# Designing a minibinder against a DUF1349 domain

A methionine sits in a surface loop of the target, a DUF1349 domain-containing protein from Actinomycetes. Around it lie a phenylalanine, prolines and several acidic side chains, giving a binder both greasy and charged surface to work with.

Target sequence: MSHESAATDVPALPPLRWTGEDGDAHFDPDTSRLTLVSASGVDWTNDAFGAEHQHNATALAFEAPDEFTFSARVSVVGQRSTFDAGALAIWADRDHWAKLCFEFSPQAQAMVVSVVTADGFSDDANSSVVEADAVYLRLTRIGSGWAFHESRDGATWHFVRQFRMTFPEPPLVGFLAQAPMGAACTAVFDRIAFALTVPHDLRDGT

Starting binder, 70 residues: MEADFDDLTDEELVARFRYLLSRMGPNLAPPMMAILGALYRRPAFAGNREFYGEYFSDEQIERLTDALRR

In silico complex, binder last:
Amino acid sequence: MSHESAATDVPALPPLRWTGEDGDAHFDPDTSRLTLVSASGVDWTNDAFGAEHQHNATALAFEAPDEFTFSARVSVVGQRSTFDAGALAIWADRDHWAKLCFEFSPQAQAMVVSVVTADGFSDDANSSVVEADAVYLRLTRIGSGWAFHESRDGATWHFVRQFRMTFPEPPLVGFLAQAPMGAACTAVFDRIAFALTVPHDLRDGT
Amino acid sequence: MEADFDDLTDEELVARFRYLLSRMGPNLAPPMMAILGALYRRPAFAGNREFYGEYFSDEQIERLTDALRR
Repeated sequence: MSHESAATDVPALPPLRWTGEDGDAHFDPDTSRLTLVSASGVDWTNDAFGAEHQHNATALAFEAPDEFTFSARVSVVGQRSTFDAGALAIWADRDHWAKLCFEFSPQAQAMVVSVVTADGFSDDANSSVVEADAVYLRLTRIGSGWAFHESRDGATWHFVRQFRMTFPEPPLVGFLAQAPMGAACTAVFDRIAFALTVPHDLRDGT
Repeated sequence: MEADFDDLTDEELVARFRYLLSRMGPNLAPPMMAILGALYRRPAFAGNREFYGEYFSDEQIERLTDALRR
């Protein structure tokens, strides 16, 4: 009976569950901050160069409505190993997922990086170098269409990419922490926002 | 945290190495050299040219061997 489930509720969001194994998450209602601590050596990768795939990272996620906007300010606590990241993520299965990451690069720079994986094939893109300790990330869904944005202030949203992705089952959308090379990565998400509305124009900064 | 490679099993270390190859390709940049240094400290991989030859050219193997001898 004593199956201990760390049910983590975030008031602004629909009910959350883990995409894979139960992870390590804590929501502080006094500060409205969600902290995820990754396991060591975990990521989501579908390799373009012939190495093995892995999907050992787990995301804390809600069932995605057909139309919504979801955003958070993301930071990583402490020393970062190469490819440590906190991310907003989309997950349906190992062949259909996406992530929008605040990631530590091989050049020791924190960056916005995104990956879109459809039909088992990943399309990786570097975006901006983030010179601050945190960055706002946003994802928007309009039916089968998806858009990623980033922001320095949570008010002016810079277009990162758009893509189409359809799913046989409703996808999960949520929070991911990864530490592919190092020990644990502690990702902190605050200023979490969710609305059943979408920007009128994906490219004008709104 | 990359300095903690010495705490990994041989199998875990190889997995990290293969992951890094998948993200960066076969190169001798600093992140790759850090994990190659850790591999070279392991008896199973110290000077194991058959293992490294699966991923690197003979020229690269000579360069990494020379760099790690220090």

At the start, the binder's first helix provides most of the interface. Its Arg16, Tyr19 and Leu20 gather around the target's Met181, joined by Phe5 from the N-terminal loop. Binder Arg23 faces target Asp43 and Glu103, while binder Met24 and Pro31 rest against target Pro106.

Every structure and outcome here is computed, so however plausible an effect looks, it has not been measured. Each step makes substitutions in the best design so far, called the parent, and is judged against it.

## Step 1: Glu2Ala+Arg16Glu

Q: Is Glu2Ala+Arg16Glu predicted to improve on the parent?

A: No, it is a large step backward. Binder Glu2 has no lasting contact to lose, but Arg16 hydrogen-bonds to target Ser40 and the Met181 backbone, and lies against Met181. The variant cannot be placed reliably on the target. Reversing the charge at 16 is the likelier cause, though the pair alone cannot establish that.

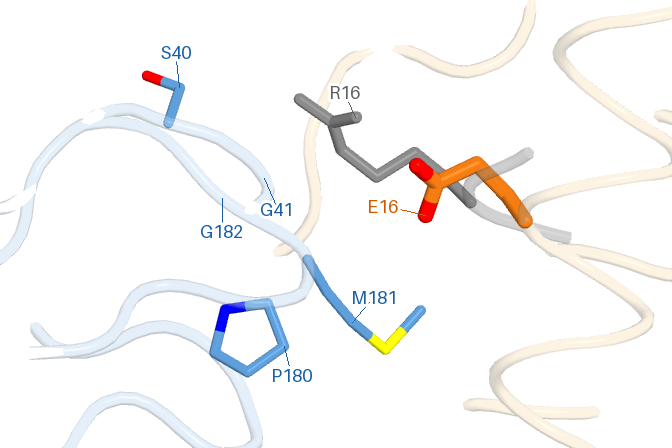
Arg16Glu near target Ser40 and Met181, with the old side chain in gray, the new one in orange and target residues in blue. These views use one predicted model apiece and draw its polar contacts as dashes; the discussion ignores those that don't recur across predictions.

## Step 2: Met1Ala+Leu21Ile

Q: Does Met1Ala+Leu21Ile impair predicted binding?

A: No, it improves it. Binder Met1 only grazes the target, whereas Ala1 nestles against target Ala183. Its backbone hydrogen-bonds to Ser81 and Asp84 and to the backbones of Ala183 and Ala184. In the first helix, Leu21 has no regular partner and Ile21 just brushes target Phe49.

Elsewhere, the binder's Glu2 backbone gains a hydrogen bond to target Ser81, Ala3 meets Gly182, and Leu20 reaches Phe83. A smaller first residue may let the N-terminus settle in, although neither substitution is tested alone. Both are carried forward.

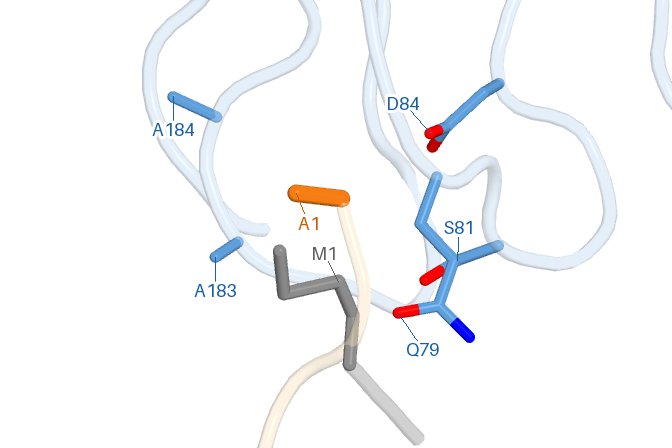
Met1Ala near target Ser81, Asp84, Ala183 and Ala184, with the old binder overlaid on the new pose.

## Step 3: Ala1Ile+Arg16Gly

Q: How would Ala1Ile+Arg16Gly change the interaction with the target?

A: It is predicted to weaken it greatly. Neither new residue keeps a consistent contact, so both the Ala1 backbone network and the Arg16 hydrogen bonds disappear. The recent gains at binder Glu2, Ala3 and Leu20 go too. With two attachment points changed together, the damage cannot be apportioned.

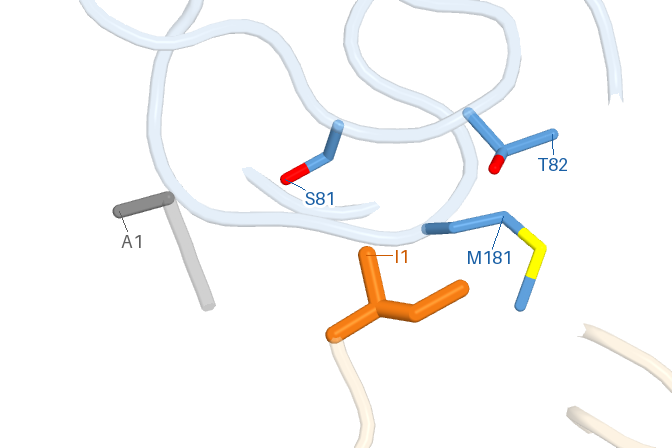
Ala1Ile near target Ser81, Thr82 and Met181, with the old binder overlaid on the new pose.

## Step 4: Arg16Trp

Q: With Arg16Trp in the binder, would the complex be more or less stable?

A: Much less stable, by prediction, and no dependable binding pose emerges. Tryptophan offers plenty of surface for target Met181, but its rigid ring probably cannot reach Ser40 and the Met181 backbone as arginine's flexible chain and branched tip do.

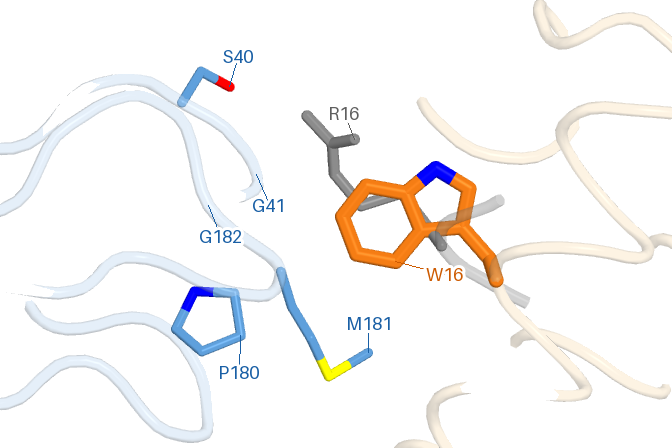
Arg16Trp beside target Ser40, Pro180 and Met181.

## Step 5: Arg16Leu

Q: After Arg16Leu, is the binder expected to attach better than before?

A: No, far less well. Leucine still touches target Met181, but its side chain cannot form either of arginine's hydrogen bonds. Binder Ala1 also loses its hold on target Asp84 and Ala183. Hydrophobic contact alone appears insufficient here.

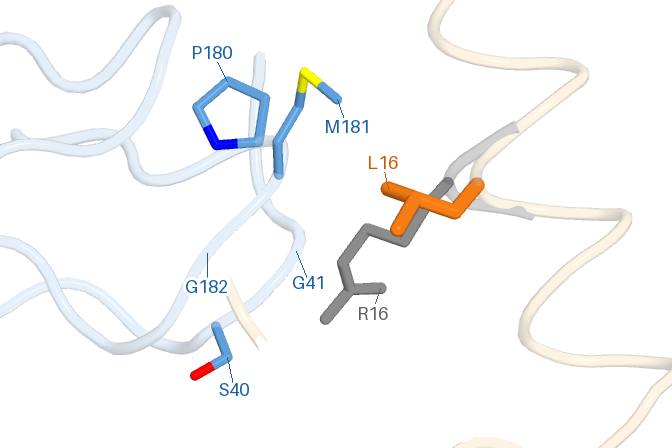
Arg16Leu beside target Ser40, Gly41 and Met181.

## Step 6: Arg16Glu

Q: Is Arg16Glu on its own a predicted improvement on the parent?

A: No, it is a major setback, and the binder's placement becomes uncertain. Glutamate's carboxylate accepts hydrogen bonds where arginine donates them, a likely mismatch with the backbone of target Met181. This substitution suffices to produce the kind of loss seen in step 1.

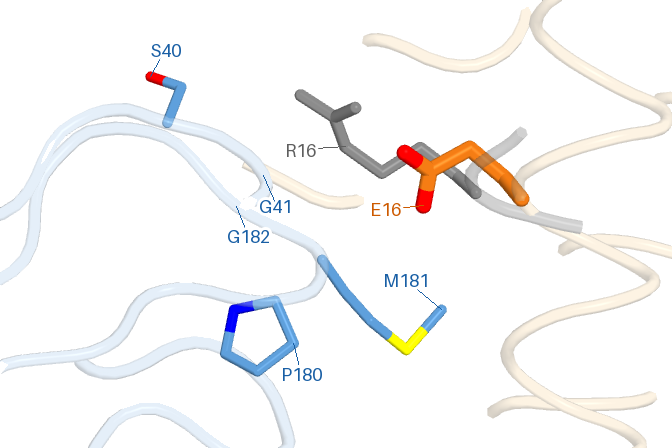
Arg16Glu beside target Ser40, Met181 and Gly182.

## Step 7: Arg16Gly

Q: Does Arg16Gly alone impair binding in the model?

A: Yes, severely, leaving no trustworthy pose. Glycine has no side chain to offer target Ser40 or Met181, and it may also loosen the helix. Since it does this much harm alone, step 3 says little about isoleucine at position 1.

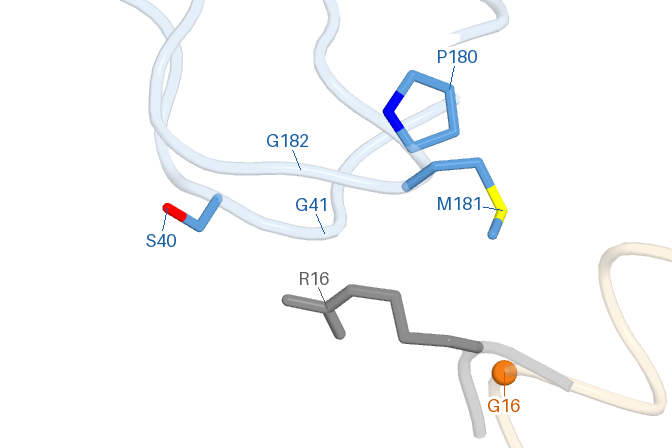
Arg16Gly beside target Ser40 and Met181.

## Step 8: Ala1Val+Arg23Gln

Q: What would Ala1Val+Arg23Gln do to the interaction?

A: The prediction is little or no change. Binder Val1 keeps alanine's backbone hydrogen bonds and adds one to the backbone of target Gln79, though it no longer nestles against Ala183. Binder Gln23 stays against target Phe83 but gives up arginine's salt bridges to Asp43 and Glu103. Binder Ala3 picks up Ala183, while Phe5 leaves Met181.

Gains and losses may cancel, or both substitutions may be mild. The parent stays.

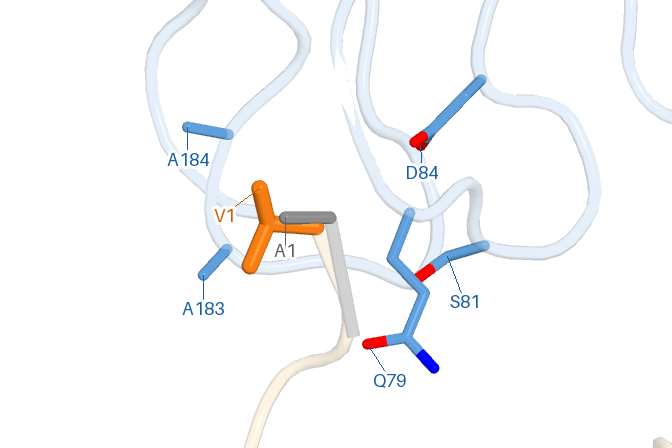
Ala1Val near target Gln79, Ser81, Asp84, Ala183 and Ala184.

## Step 9: Met24Phe

Q: Would Met24Phe make the complex more or less stable?

A: Far less stable, according to the model. In the parent, binder Met24 touches both target Phe83 and Pro106, but phenylalanine retains only Pro106. Binder Ala1 also loses hydrogen bonds to target Ser81, Asp84 and Ala183. The stiff ring may fit poorly where methionine can bend, shifting the binder enough to disturb its N-terminus.

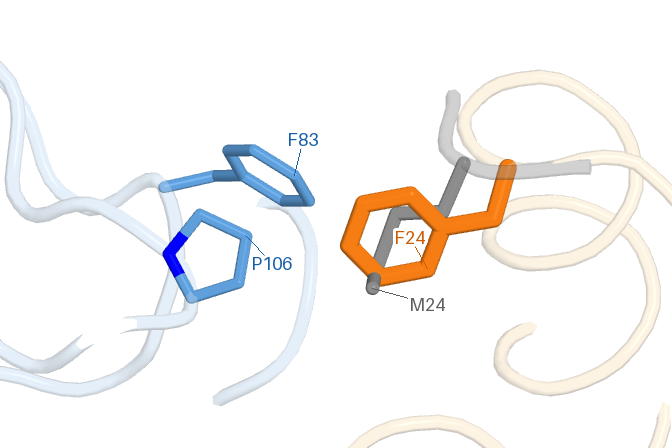
Met24Phe beside target Phe83 and Pro106.

## Step 10: Ser22Ala

Q: Does the binder attach better after Ser22Ala?

A: No, its predicted attachment is about as before. Binder Ser22, in the first helix, rests against target Asp47, and alanine lets that contact go. It seems to contribute little. The substitution is not kept.

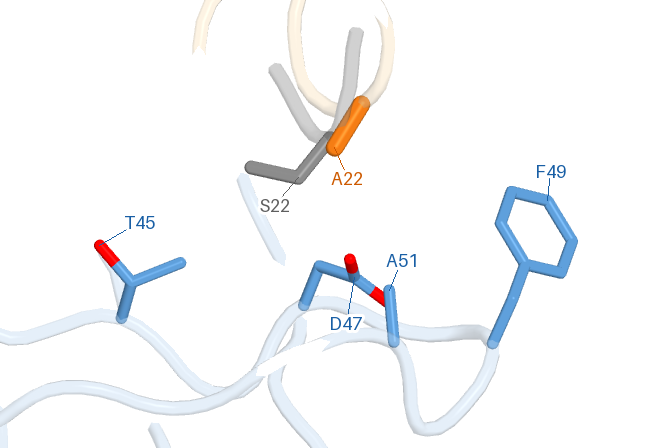
Ser22Ala near target Thr45, Asp47, Phe49 and Ala51.

## Step 11: Arg23Val+Met24Phe

Q: Is Arg23Val+Met24Phe predicted to do better than the parent?

A: No, it does far worse, with no convincing pose. Valine cannot replace arginine's salt bridges to target Asp43 and Glu103, and phenylalanine again replaces the methionine spanning Phe83 and Pro106. Met24Phe is very costly by itself, so valine's share is unclear.

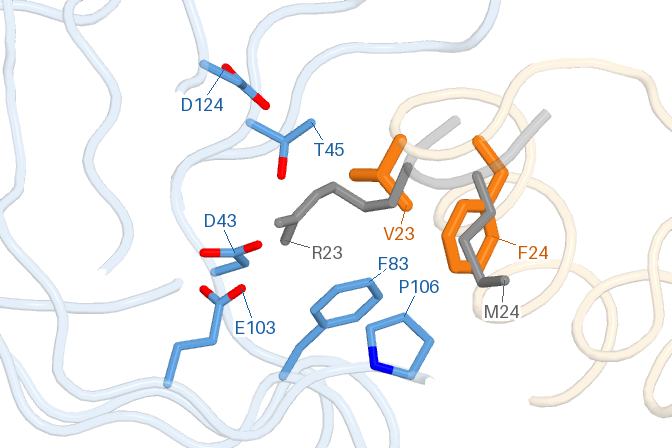
Arg23Val+Met24Phe near target Asp43, Phe83, Glu103 and Pro106.

## Step 12: Ala3Ile

Q: Does Ala3Ile hurt predicted binding?

A: No, it helps. Both alanine and isoleucine at this position in the binder's N-terminal loop lie against target Gly182, so no new partner explains the gain. Glycine leaves the target's backbone exposed, and a larger hydrophobic side chain may cover it more fully. Ile3 joins the parent.

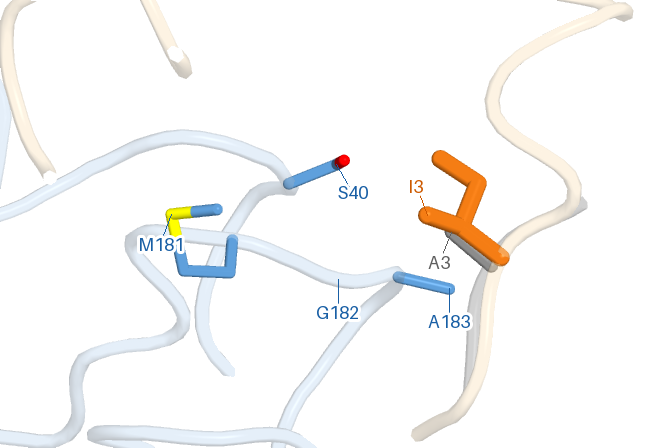
Ala3Ile near target Met181, Gly182 and Ala183.

## Step 13: Arg16Gln

Q: How would Arg16Gln affect the interaction?

A: It would weaken it sharply, the model suggests. Glutamine still touches target Met181 but makes neither of arginine's hydrogen bonds. Binder Met24 loses target Phe83, and Arg23 loses a further salt bridge that it makes in this parent, to Asp124. Glutamine can donate hydrogen bonds, so its poor showing suggests that arginine's reach, shape or charge also matters.

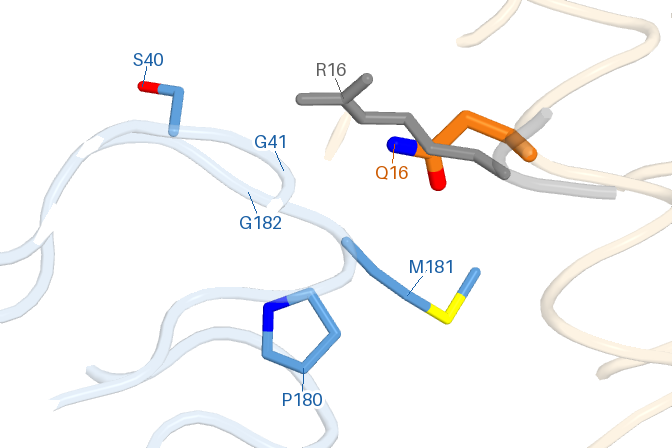
Arg16Gln beside target Ser40, Pro180 and Met181.

## Step 14: Tyr19Phe+Arg23Ile

Q: With Tyr19Phe+Arg23Ile, is the complex more or less stable?

A: Less stable, as modelled. Binder Phe19 keeps tyrosine's contacts with target Asp43, Phe83, Pro180 and Met181 and adds Thr45, but lacks the hydroxyl that bonds to Asp43. Binder Ile23 keeps Phe83 and forfeits the salt bridges to Asp43, Glu103 and Asp124. Together they plausibly leave this acidic patch short of polar partners.

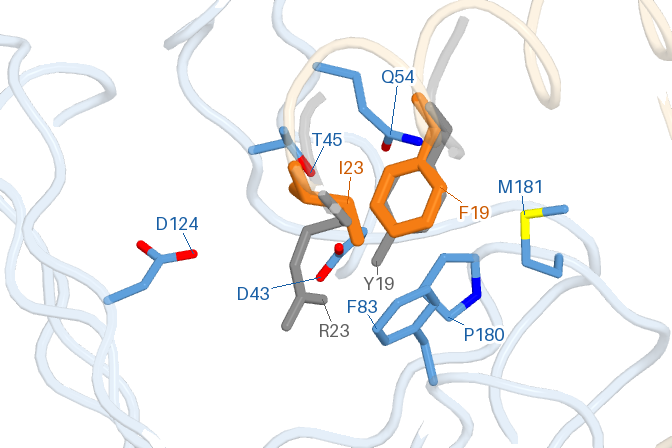
Tyr19Phe+Arg23Ile near target Asp43, Thr45, Phe83, Asp124 and Met181.

## Step 15: Arg23Ile

Q: Is the binder expected to attach better with Arg23Ile alone?

A: No, it attaches less well. Isoleucine contacts target Thr45 and Phe83, and binder Ile21 and Ser22 now reach target Ala51, but this apparently fails to offset the lost salt bridges. Arg23Ile could therefore account for step 14, leaving the value of Tyr19's hydroxyl unresolved. Polar glutamine may suit these acids better than isoleucine does, though step 8 tests it only alongside Ala1Val.

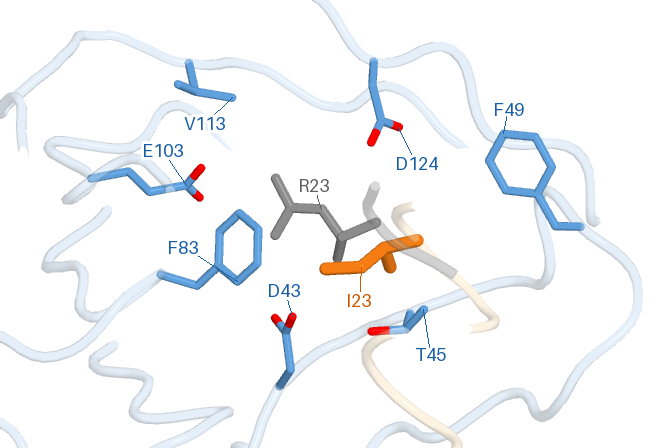
Arg23Ile near target Asp43, Thr45, Phe83, Glu103 and Asp124.

## Step 16: Glu2Leu

Q: Is Glu2Leu predicted to be an improvement on the parent?

A: Yes, it is. Like glutamate, leucine at this loop position leans on target Gln79 while its backbone hydrogen-bonds to Ser81, so the contacts do not explain the gain. Leucine may cover Gln79 more snugly, or it may help to remove a negative charge near an acidic surface. Leu2 is kept.

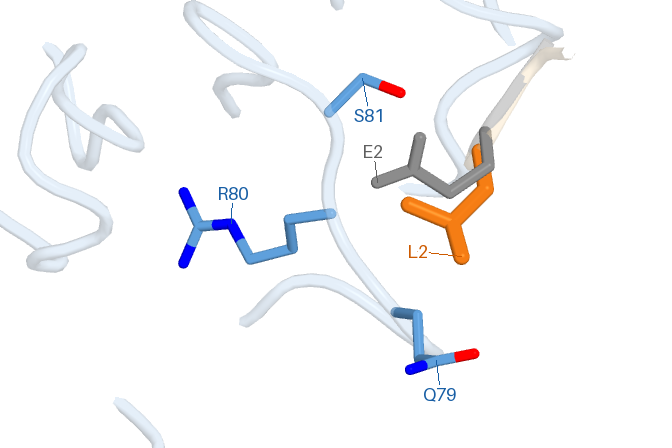
Glu2Leu beside target Gln79, Arg80 and Ser81.

## The resulting design

The best design carries Met1Ala+Glu2Leu+Ala3Ile+Leu21Ile. It is predicted to bind far better than the starting design, with a confidently modelled interface.

Final sequence: ALIDFDDLTDEELVARFRYLISRMGPNLAPPMMAILGALYRRPAFAGNREFYGEYFSDEQIERLTDALRR

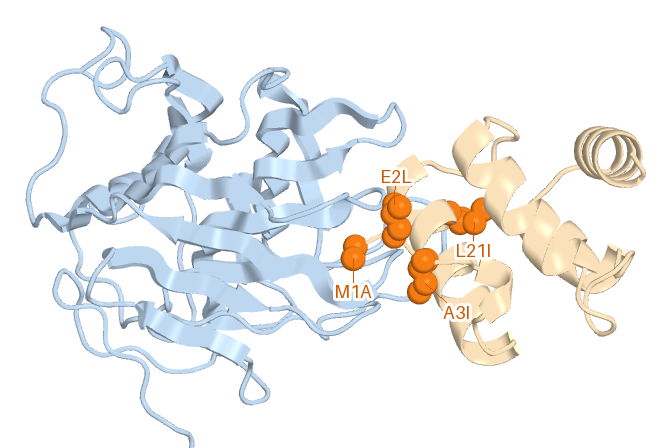
The final complex, with the target in pale blue, the binder in pale orange and side chains that differ from the start as orange spheres.

## What this target wants

Above all, the predictions favor arginine at binder position 16, bonding to target Ser40 and the Met181 backbone. Glutamate, glycine, tryptophan, leucine and glutamine all fare far worse. Binder Phe5, Tyr19 and Leu20 complete the cover around Met181, and Pro31 meets Pro106, though none of these is tested alone.

At position 23, they favor arginine facing target Asp43, Glu103 and Asp124, with glutamine tolerated alongside Val1. At 24, they prefer flexible methionine across target Phe83 and Pro106. Position 22 accepts serine or alanine, and Ile21 makes little contact.

At the N-terminus, they favor a small first residue whose backbone can bond to target Ser81, Asp84, Ala183 and Ala184, followed by hydrophobic Leu2 against Gln79 and Ile3 over Gly182. They argue against replacing Arg16, putting isoleucine among the acids at 23, or introducing phenylalanine at 24.